# Reading a Binding Site Through Substitutions: an Antibody Fv Against a Ubiquitin-like Domain

The target is the ubiquitin-like domain of Protein DDI1 homolog 2 from *Xenopus tropicalis*. It poses a mixed chemical problem: greasy strand residues lie among acids and bases, so a binder must bury nonpolar surface while matching charge. The structures and binding effects described here all come from computation; none has been measured in a laboratory.

Target sequence: MLITVYCVRRDLSEVTFSLEVDGDFELENFRALCELESGIPASETLIVYAERPLTNNQRSLASYGLKDGDVVILRQRETPE

Starting Fv, heavy chain (VH) and light chain (VL): VH: QVQLVQSGAEVKKPGSSVKVSCKASGGTYITISTSWVRQAPGQGLEWMGWISTVLGKINYAQKFQGRVIITADESSNTAYMELNSLKSEDTAVYYCAKKLLTYISIGGRKQWELTEIWGQGTMVTVSS VL: DIVLTQTPLSLPVSLGDQASISCRSSQSLLDSDGDNRLHWYLQKPGQSPKLLIYKASNRESGVPDRFSGSGSGTDFTLKISRVEAEDLGVYFCSQMSSNYSSTFGAGTKLELK

Here is the predicted structure of the unmutated complex.
Amino acid sequence: MLITVYCVRRDLSEVTFSLEVDGDFELENFRALCELESGIPASETLIVYAERPLTNNQRSLASYGLKDGDVVILRQRETPE
Amino acid sequence: QVQLVQSGAEVKKPGSSVKVSCKASGGTYITISTSWVRQAPGQGLEWMGWISTVLGKINYAQKFQGRVIITADESSNTAYMELNSLKSEDTAVYYCAKKLLTYISIGGRKQWELTEIWGQGTMVTVSS
Amino acid sequence: DIVLTQTPLSLPVSLGDQASISCRSSQSLLDSDGDNRLHWYLQKPGQSPKLLIYKASNRESGVPDRFSGSGSGTDFTLKISRVEAEDLGVYFCSQMSSNYSSTFGAGTKLELK
Repeated sequence: MLITVYCVRRDLSEVTFSLEVDGDFELENFRALCELESGIPASETLIVYAERPLTNNQRSLASYGLKDGDVVILRQRETPE
Repeated sequence: QVQLVQSGAEVKKPGSSVKVSCKASGGTYITISTSWVRQAPGQGLEWMGWISTVLGKINYAQKFQGRVIITADESSNTAYMELNSLKSEDTAVYYCAKKLLTYISIGGRKQWELTEIWGQGTMVTVSS
Repeated sequence: DIVLTQTPLSLPVSLGDQASISCRSSQSLLDSDGDNRLHWYLQKPGQSPKLLIYKASNRESGVPDRFSGSGSGTDFTLKISRVEAEDLGVYFCSQMSSNYSSTFGAGTKLELK
């Protein structure tokens, strides 16, 4: 499936990129691909699909309902104060 | 096509408040952020503040801090700007602008495009 | 706050002329991606502002290629290669800082001689 990723960092820098992935991909692996494309450490990423955060790294993308042509929001977590 | 429709013109007395709405409709989109910008008659653009739904952040221009409240209701695709303690110098057209991630089809391919669109403006007149 | 200084404030032209509008920022607008956070808007008489150029040099969808943006850091230019009647109005530059604060330039009125 082809997934569009809208990425926004703490400083409001933004980029959009596409990833070709299998629906069997675990979220952990998807997060690692997002790190390679965005430069945001996987430990600092928050991924949102259909207004819901994706939080279980062992779930597949298809189990979250991701389909070909979908978009996800990738944002950098705020620094702890 | 997505469009933004703002609430109608208002006439207010000094010391009162106004709440302007900005509703997005049409098409398929994700709201990234909403900005509020005003323009006094014959003057330039003045940024009032902004809400980012994707970052969970709100910020106001210092000039309006304490008088402006910006909110969003994502279930109705509507953003709001409330300006309190109105003065005659608050007479202006109030615009909303949204940054959207919009879904489009080009040559049978489905794409997401980042766009910015503006509402039609809301005239607020403050007269003593 | 970041101050944006536009020059000229008024630019009288004939149709078909080349036009050039400057925006200078009090601070660098480069972000961590190497993009400049400077944007250009046109407000036609009686209308809302419309985004023309984002990140200094990228045309918004539907904007004619006679519009081009250039510059980096603190100095930016909008050029119109051949002015048409529909291009008349007020041009604003804007920025959004990493502190989540935005400002506009004072505007440049493009008008017929």

Residues are numbered sequentially along each chain, not by an antibody scheme. On the target, Leu2, Val8, Leu12, Val71 and Ile73 offer nonpolar surface, and Tyr6 adds an aromatic ring. Around them sit the acids Asp11, Glu14, Glu20, Asp68 and Glu78 and the bases Arg9, Arg10 and Arg75.

In the starting model, VH supplies most of the nonpolar contact: Ile32, Leu101 and Leu114 meet target Tyr6, Leu55 meets Val8, and Trp112 covers Thr4 and Val71. VL adds polar contacts, with its Asp33 pairing with target Arg9 and its Arg37 with target Asp11. Each design below changes the template, meaning the best design so far.

## Design 1: VL p.Asp31Asn and VL p.Tyr100Phe

Together, VL p.Asp31Asn and VL p.Tyr100Phe are predicted to be binding-neutral. In CDR-L1, Asp31 touches target Ser13, while Asn31 touches Asp11 instead. In CDR-L3, Tyr100 rests on Leu12 and hydrogen-bonds to the backbone of Arg10; Phe100 keeps the first contact and, having no hydroxyl, loses the second. That retained nonpolar contact may be why little changes. The template stays as it is.

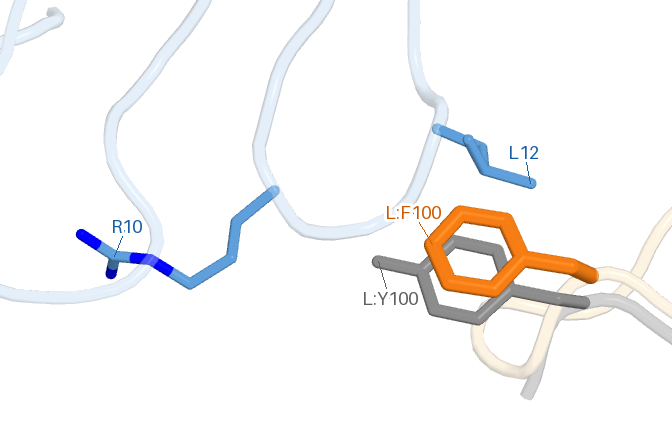
VL p.Tyr100Phe beside target Arg10 and Leu12, with the old side chain in gray, the new one in orange and the target in blue. Throughout, dashed lines are the polar contacts of just the one model drawn; the text follows the consensus of the predictions, so the two can differ.

## Design 2: VH p.Lys99Arg and VH p.Leu114Arg

The paired VH p.Lys99Arg and p.Leu114Arg mutations are predicted to compromise affinity for the target. Both residues are in CDR-H3. Arg99 preserves the salt bridge that Lys99 makes with target Glu14. Leu114 sits against Tyr6, whereas Arg114 makes only marginal contact with Tyr6 and Glu14. Exchanging a nonpolar side chain for a charged one probably costs packing, though the pair is not separated. Neither substitution is kept.

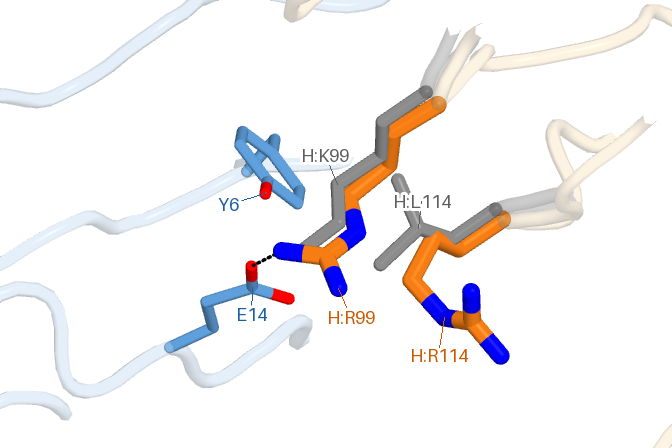
VH p.Lys99Arg and p.Leu114Arg beside target Tyr6 and Glu14.

## Design 3: VH p.Leu55Tyr

Predicted outcome for VH p.Leu55Tyr: loss of affinity. Leu55, in CDR-H2, packs against target Val8, and its backbone hydrogen-bonds to Arg75. Tyr55 still covers Val8 and reaches Leu12, but the backbone bond disappears. That lost bond may outweigh the added contact. The template keeps Leu55.

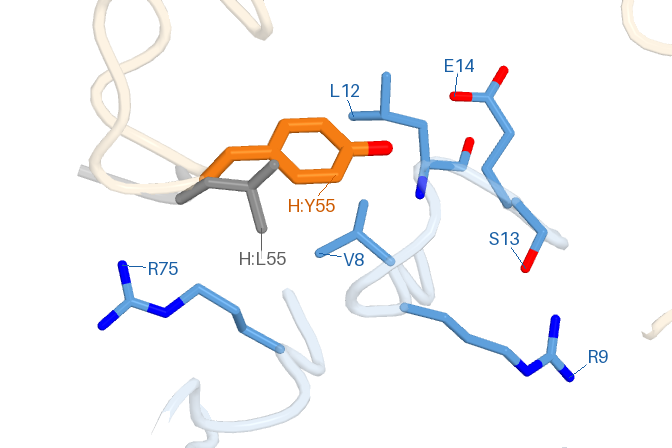
VH p.Leu55Tyr with target Val8, Arg9, Leu12, Ser13, Glu14 and Arg75.

## Design 4: VH p.Trp112Arg

There is reason to expect that VH p.Trp112Arg makes binding to the target much weaker. Trp112, in CDR-H3, lies on Thr4 and Val71 and hydrogen-bonds to the backbone of Gly69. With Arg112, the model settles on no reliable binding arrangement. A likely reason is that a charged, non-aromatic chain cannot replace the broad nonpolar surface of tryptophan. Trp112 remains.

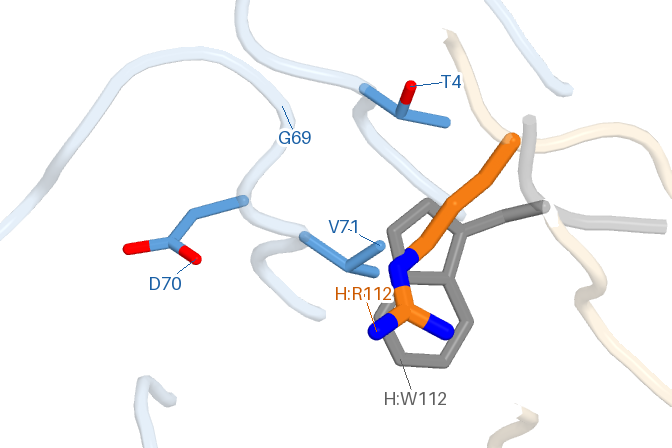
VH p.Trp112Arg with target Thr4, Gly69, Asp70 and Val71.

## Design 5: VH p.Ile32Val

VH p.Ile32Val is a predicted gain for binding. Position 32, in CDR-H1, touches target Tyr6 before and after, so the local contact does not explain the improvement. Elsewhere, VH Arg109 now meets Leu2 and forms salt bridges with Glu20 and Asp68, while the backbone bond from VH Leu55 to Arg75 is lost. The new charge pairs may help, but the Leu2 and Glu20 contacts also appear in Design 1 without a gain. Val32 joins the template.

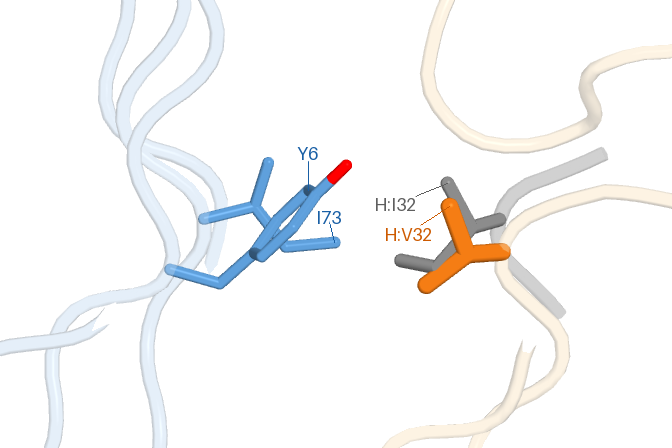
VH p.Ile32Val with target Tyr6 and Ile73.

## Design 6: VH p.Ser52Asn and VL p.Tyr100Pro

The combined VH p.Ser52Asn and VL p.Tyr100Pro mutations are predicted to boost affinity for the target. In CDR-H2, neither Ser52 nor Asn52 holds a steady target contact. In CDR-L3, Tyr100 and Pro100 both rest on Leu12. Meanwhile VL Met96 loses its own contact with Leu12, and VH Glu74 comes near target Glu51, a pairing of like charges. These contacts leave the gain unexplained, and the two substitutions are not separated. Both enter the template.

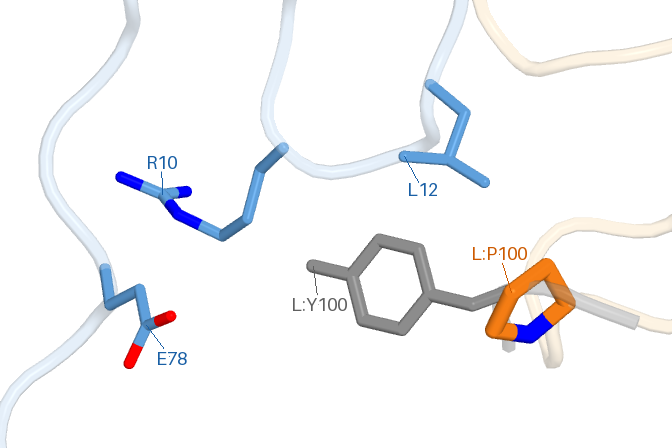
VL p.Tyr100Pro with target Arg10, Leu12 and Glu78.

## Design 7: VL p.Ser32Glu and VL p.Pro100Val

Predicted outcome for VL p.Ser32Glu with VL p.Pro100Val: large loss of affinity. Ser32, in CDR-L1, hydrogen-bonds to target Asp11, and Pro100 covers Leu12. The changed Fv has no dependable modelled pose, so its contacts cannot be read. Glu32 would bring a negative charge toward the acidic Asp11, a plausible source of repulsion, but the share due to Val100 is unknown. The template keeps Ser32 and Pro100.

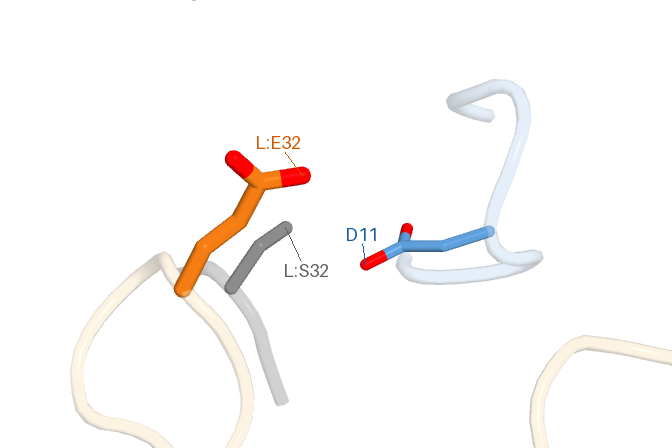
VL p.Ser32Glu near target Asp11, with the variant laid onto the template's pose.

## Design 8: VH p.Lys99Asn and VH p.Leu101Met

There is reason to expect that VH p.Lys99Asn and p.Leu101Met together make binding to the target much weaker. Lys99 forms a salt bridge with Glu14, and Leu101 packs against Tyr6; Asn99 and Met101 hold no steady contact. Nearby, VH Gln111, Trp112 and Leu114 also lose contacts, with Ser18, Thr4 and Glu14 respectively. Asparagine carries no charge to pair with Glu14, which probably contributes. Both changes are dropped.

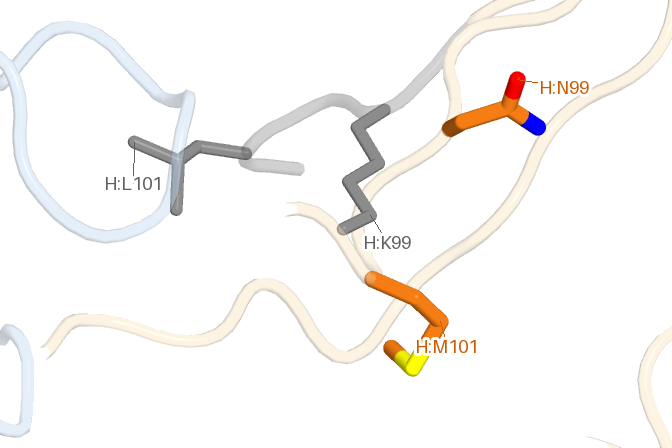
VH p.Lys99Asn and p.Leu101Met, with the old binder laid onto the new pose and no target residue close enough to be drawn.

## Design 9: VH p.Leu55Glu

VH p.Leu55Glu is a large predicted loss for binding. Leu55 packs against target Val8 in the template, while the Glu55 version gives no trustworthy pose. A negative charge is a poor substitute for a nonpolar side chain facing valine, which may explain the result. Leu55 stays.

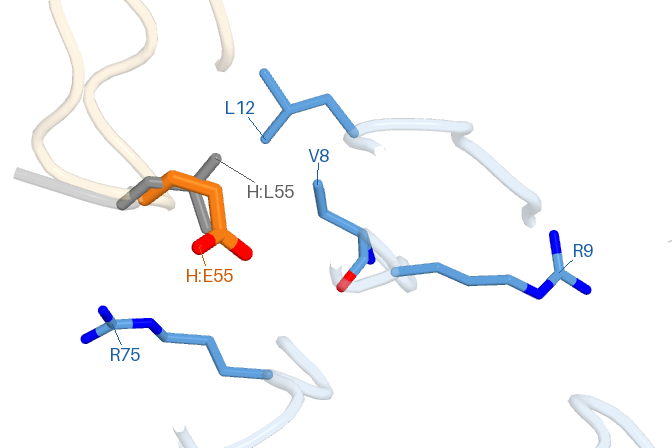
VH p.Leu55Glu with target Val8, Arg9, Leu12 and Arg75.

## Design 10: VH p.Leu55Tyr and VH p.Tyr103Gln

The paired VH p.Leu55Tyr and p.Tyr103Gln mutations are predicted to boost affinity for the target. Tyr55 now packs on Val8, Leu12, Arg75 and Glu78, and its side chain hydrogen-bonds to the backbone of Val8, Arg9 and Gln76. In CDR-H3, Tyr103 only grazes Gly69, and Gln103 has no steady contact. The same Tyr55 loses in Design 3, where these hydrogen bonds are absent; they may account for the difference. The template has also changed since then, so Gln103's part is unresolved. Both substitutions are carried forward.

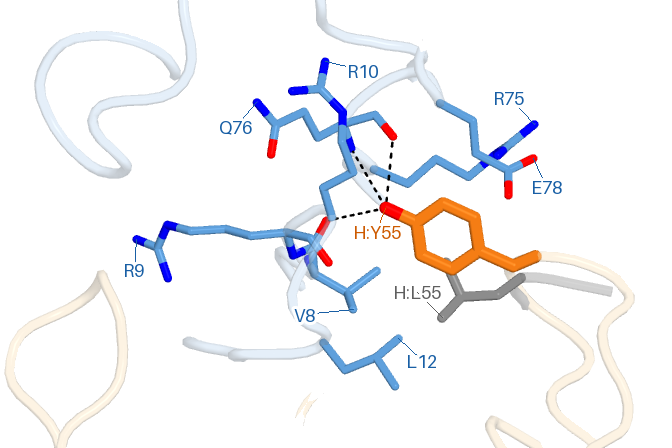
VH p.Leu55Tyr with target Val8, Arg9, Arg10, Leu12, Arg75, Gln76 and Glu78.

## Design 11: VH p.Val54Ile and VH p.Arg109Phe

Predicted outcome for VH p.Val54Ile with VH p.Arg109Phe: large loss of affinity. In CDR-H2, Ile54 keeps contact with Ile73 and Arg75 and gains a backbone hydrogen bond to Arg75, but leaves Val8. In CDR-H3, Arg109 packs on Leu2 and pairs with Glu20 and Asp68; Phe109 makes no lasting contact. Losing a positive charge between two acids is a likely contributor, though the pair hides each share. The template does not change.

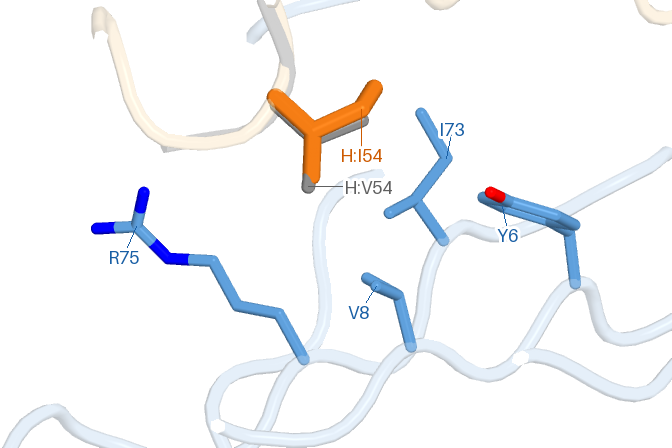
VH p.Val54Ile with target Tyr6, Val8, Ile73 and Arg75.

## Design 12: VH p.Trp112Met and VL p.Ser98Asn

There is reason to expect that VH p.Trp112Met with VL p.Ser98Asn makes binding to the target much weaker. Met112 still touches Thr4 and Val71 and keeps its backbone bond to Thr4, but it loses the side-chain bond to the backbone of Gly69. In CDR-L3, Ser98 and Asn98 both touch Asp11. Methionine lacks tryptophan's ring and polar N–H, which may matter here, although the effects are not isolated. Trp112 and Ser98 are retained.

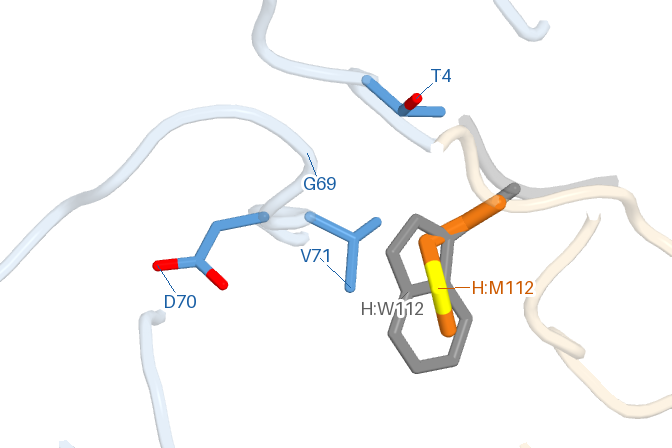
VH p.Trp112Met with target Thr4, Gly69, Asp70 and Val71.

## Design 13: VH p.Lys110Gln

VH p.Lys110Gln is predicted to be binding-neutral. Both side chains, in CDR-H3, pack on target Gly69, so the positive charge seems to matter little here. VH Val54 loses its contact with Val8, without a visible penalty. Lys110 stays in the template.

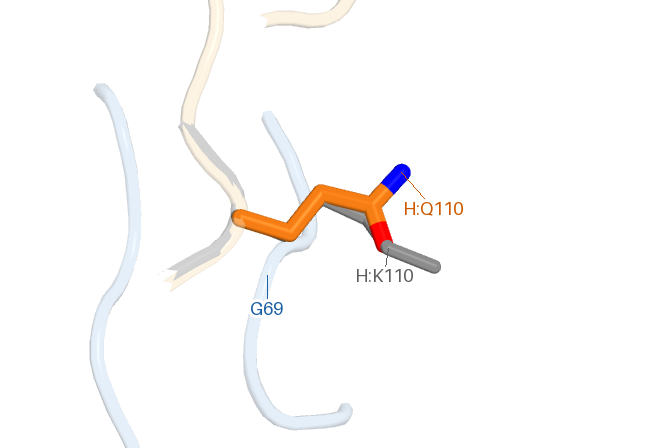
VH p.Lys110Gln with target Gly69.

## Design 14: VH p.Leu101Tyr

The VH p.Leu101Tyr mutation is predicted to compromise affinity for the target severely. Leu101 packs on target Tyr6, but with Tyr101 no convincing pose emerges. The larger, more polar side chain may not fit the space that leucine fills. Leu101 is kept.

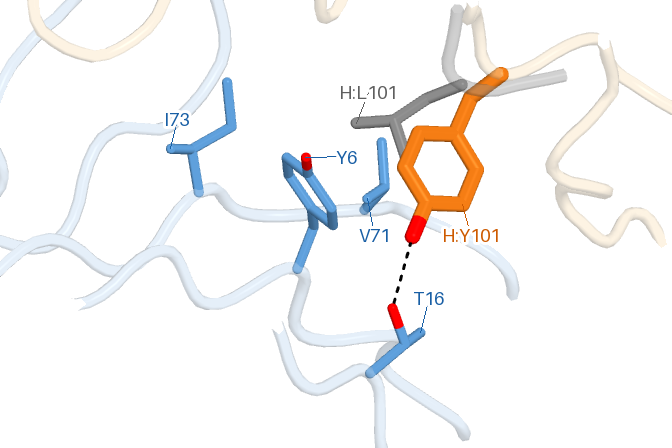
VH p.Leu101Tyr with target Tyr6, Thr16, Val71 and Ile73.

## Design 15: VH p.Ile30Phe and VL p.Ser98Asn

Predicted outcome for VH p.Ile30Phe with VL p.Ser98Asn: loss of affinity. In CDR-H1, Ile30 makes only slight contact with Val71 and Ile73, whereas Phe30 packs on Val71. Asn98 touches Asp11 just as Ser98 does. The contacts do not explain the loss, and more contact is evidently no guarantee of a better prediction. Neither change is adopted.

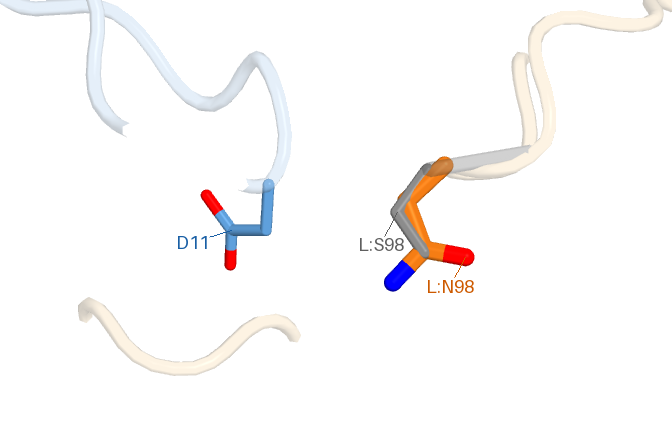
VL p.Ser98Asn with target Asp11.

## Design 16: VH p.Leu101Ala

There is reason to expect that VH p.Leu101Ala makes binding to the target much weaker. Leu101 packs on Tyr6, but Ala101 has no steady contact. VH Lys99 gains packing on Glu14, which does not compensate. Alanine is probably too small to fill leucine's place. The template keeps Leu101.

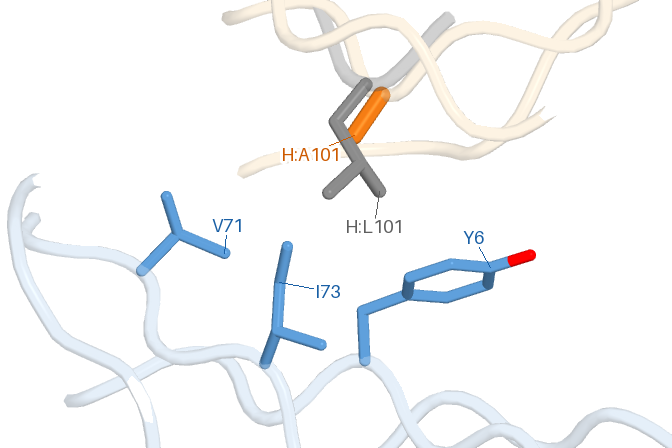
VH p.Leu101Ala with target Tyr6, Val71 and Ile73.

## The best design

The best design is the template from Design 10. It carries VH p.Ile32Val, p.Ser52Asn, p.Leu55Tyr and p.Tyr103Gln, plus VL p.Tyr100Pro, and is predicted to bind far better than the starting Fv.

Final Fv, VH and VL: VH: QVQLVQSGAEVKKPGSSVKVSCKASGGTYITVSTSWVRQAPGQGLEWMGWINTVYGKINYAQKFQGRVIITADESSNTAYMELNSLKSEDTAVYYCAKKLLTQISIGGRKQWELTEIWGQGTMVTVSS VL: DIVLTQTPLSLPVSLGDQASISCRSSQSLLDSDGDNRLHWYLQKPGQSPKLLIYKASNRESGVPDRFSGSGSGTDFTLKISRVEAEDLGVYFCSQMSSNPSSTFGAGTKLELK

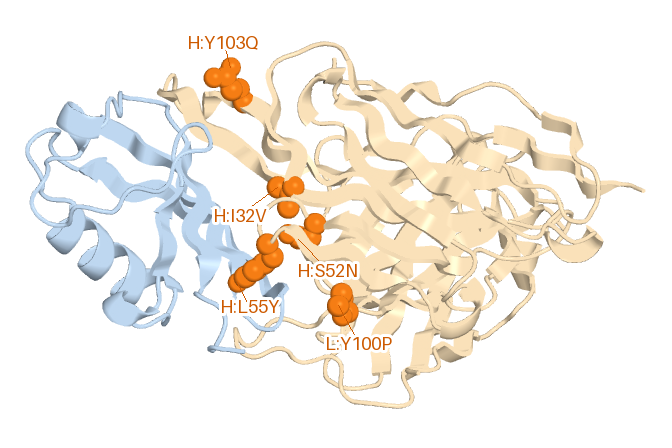
The whole final complex, with the target in pale blue, the binder in pale orange and the side chains that differ from the start as orange spheres.

## What this target wants from a binder

The predictions favor a nonpolar core in VH. Position 101 wants leucine: alanine and tyrosine each fail alone, and methionine fails alongside Asn99. Position 112 wants tryptophan: arginine fails alone, and methionine fails in a pair. Valine suits position 32, against Tyr6. Leucine looks preferable to arginine at 114, though that comparison is also paired.

Position 55 depends on context. Tyrosine is favored in the final template alongside Gln103 but not in the starting one, and glutamate is best avoided.

Around this core, charge should complement the target. A positive residue at VH 99 faces Glu14, and Arg109 faces Glu20 and Asp68; losing either charge accompanies a large predicted loss, each time in a pair. VH 110 tolerates lysine or glutamine.

In VL, Ser32 is safer than glutamate beside Asp11, and Pro100 is favored over valine, both with the caution due to paired changes. Asn98 appears only in losing pairs, so it has no support. Asp33 and Arg37 pair with Arg9 and Asp11 in the final model; neither was varied, so keeping them is a sensible default, not a tested rule.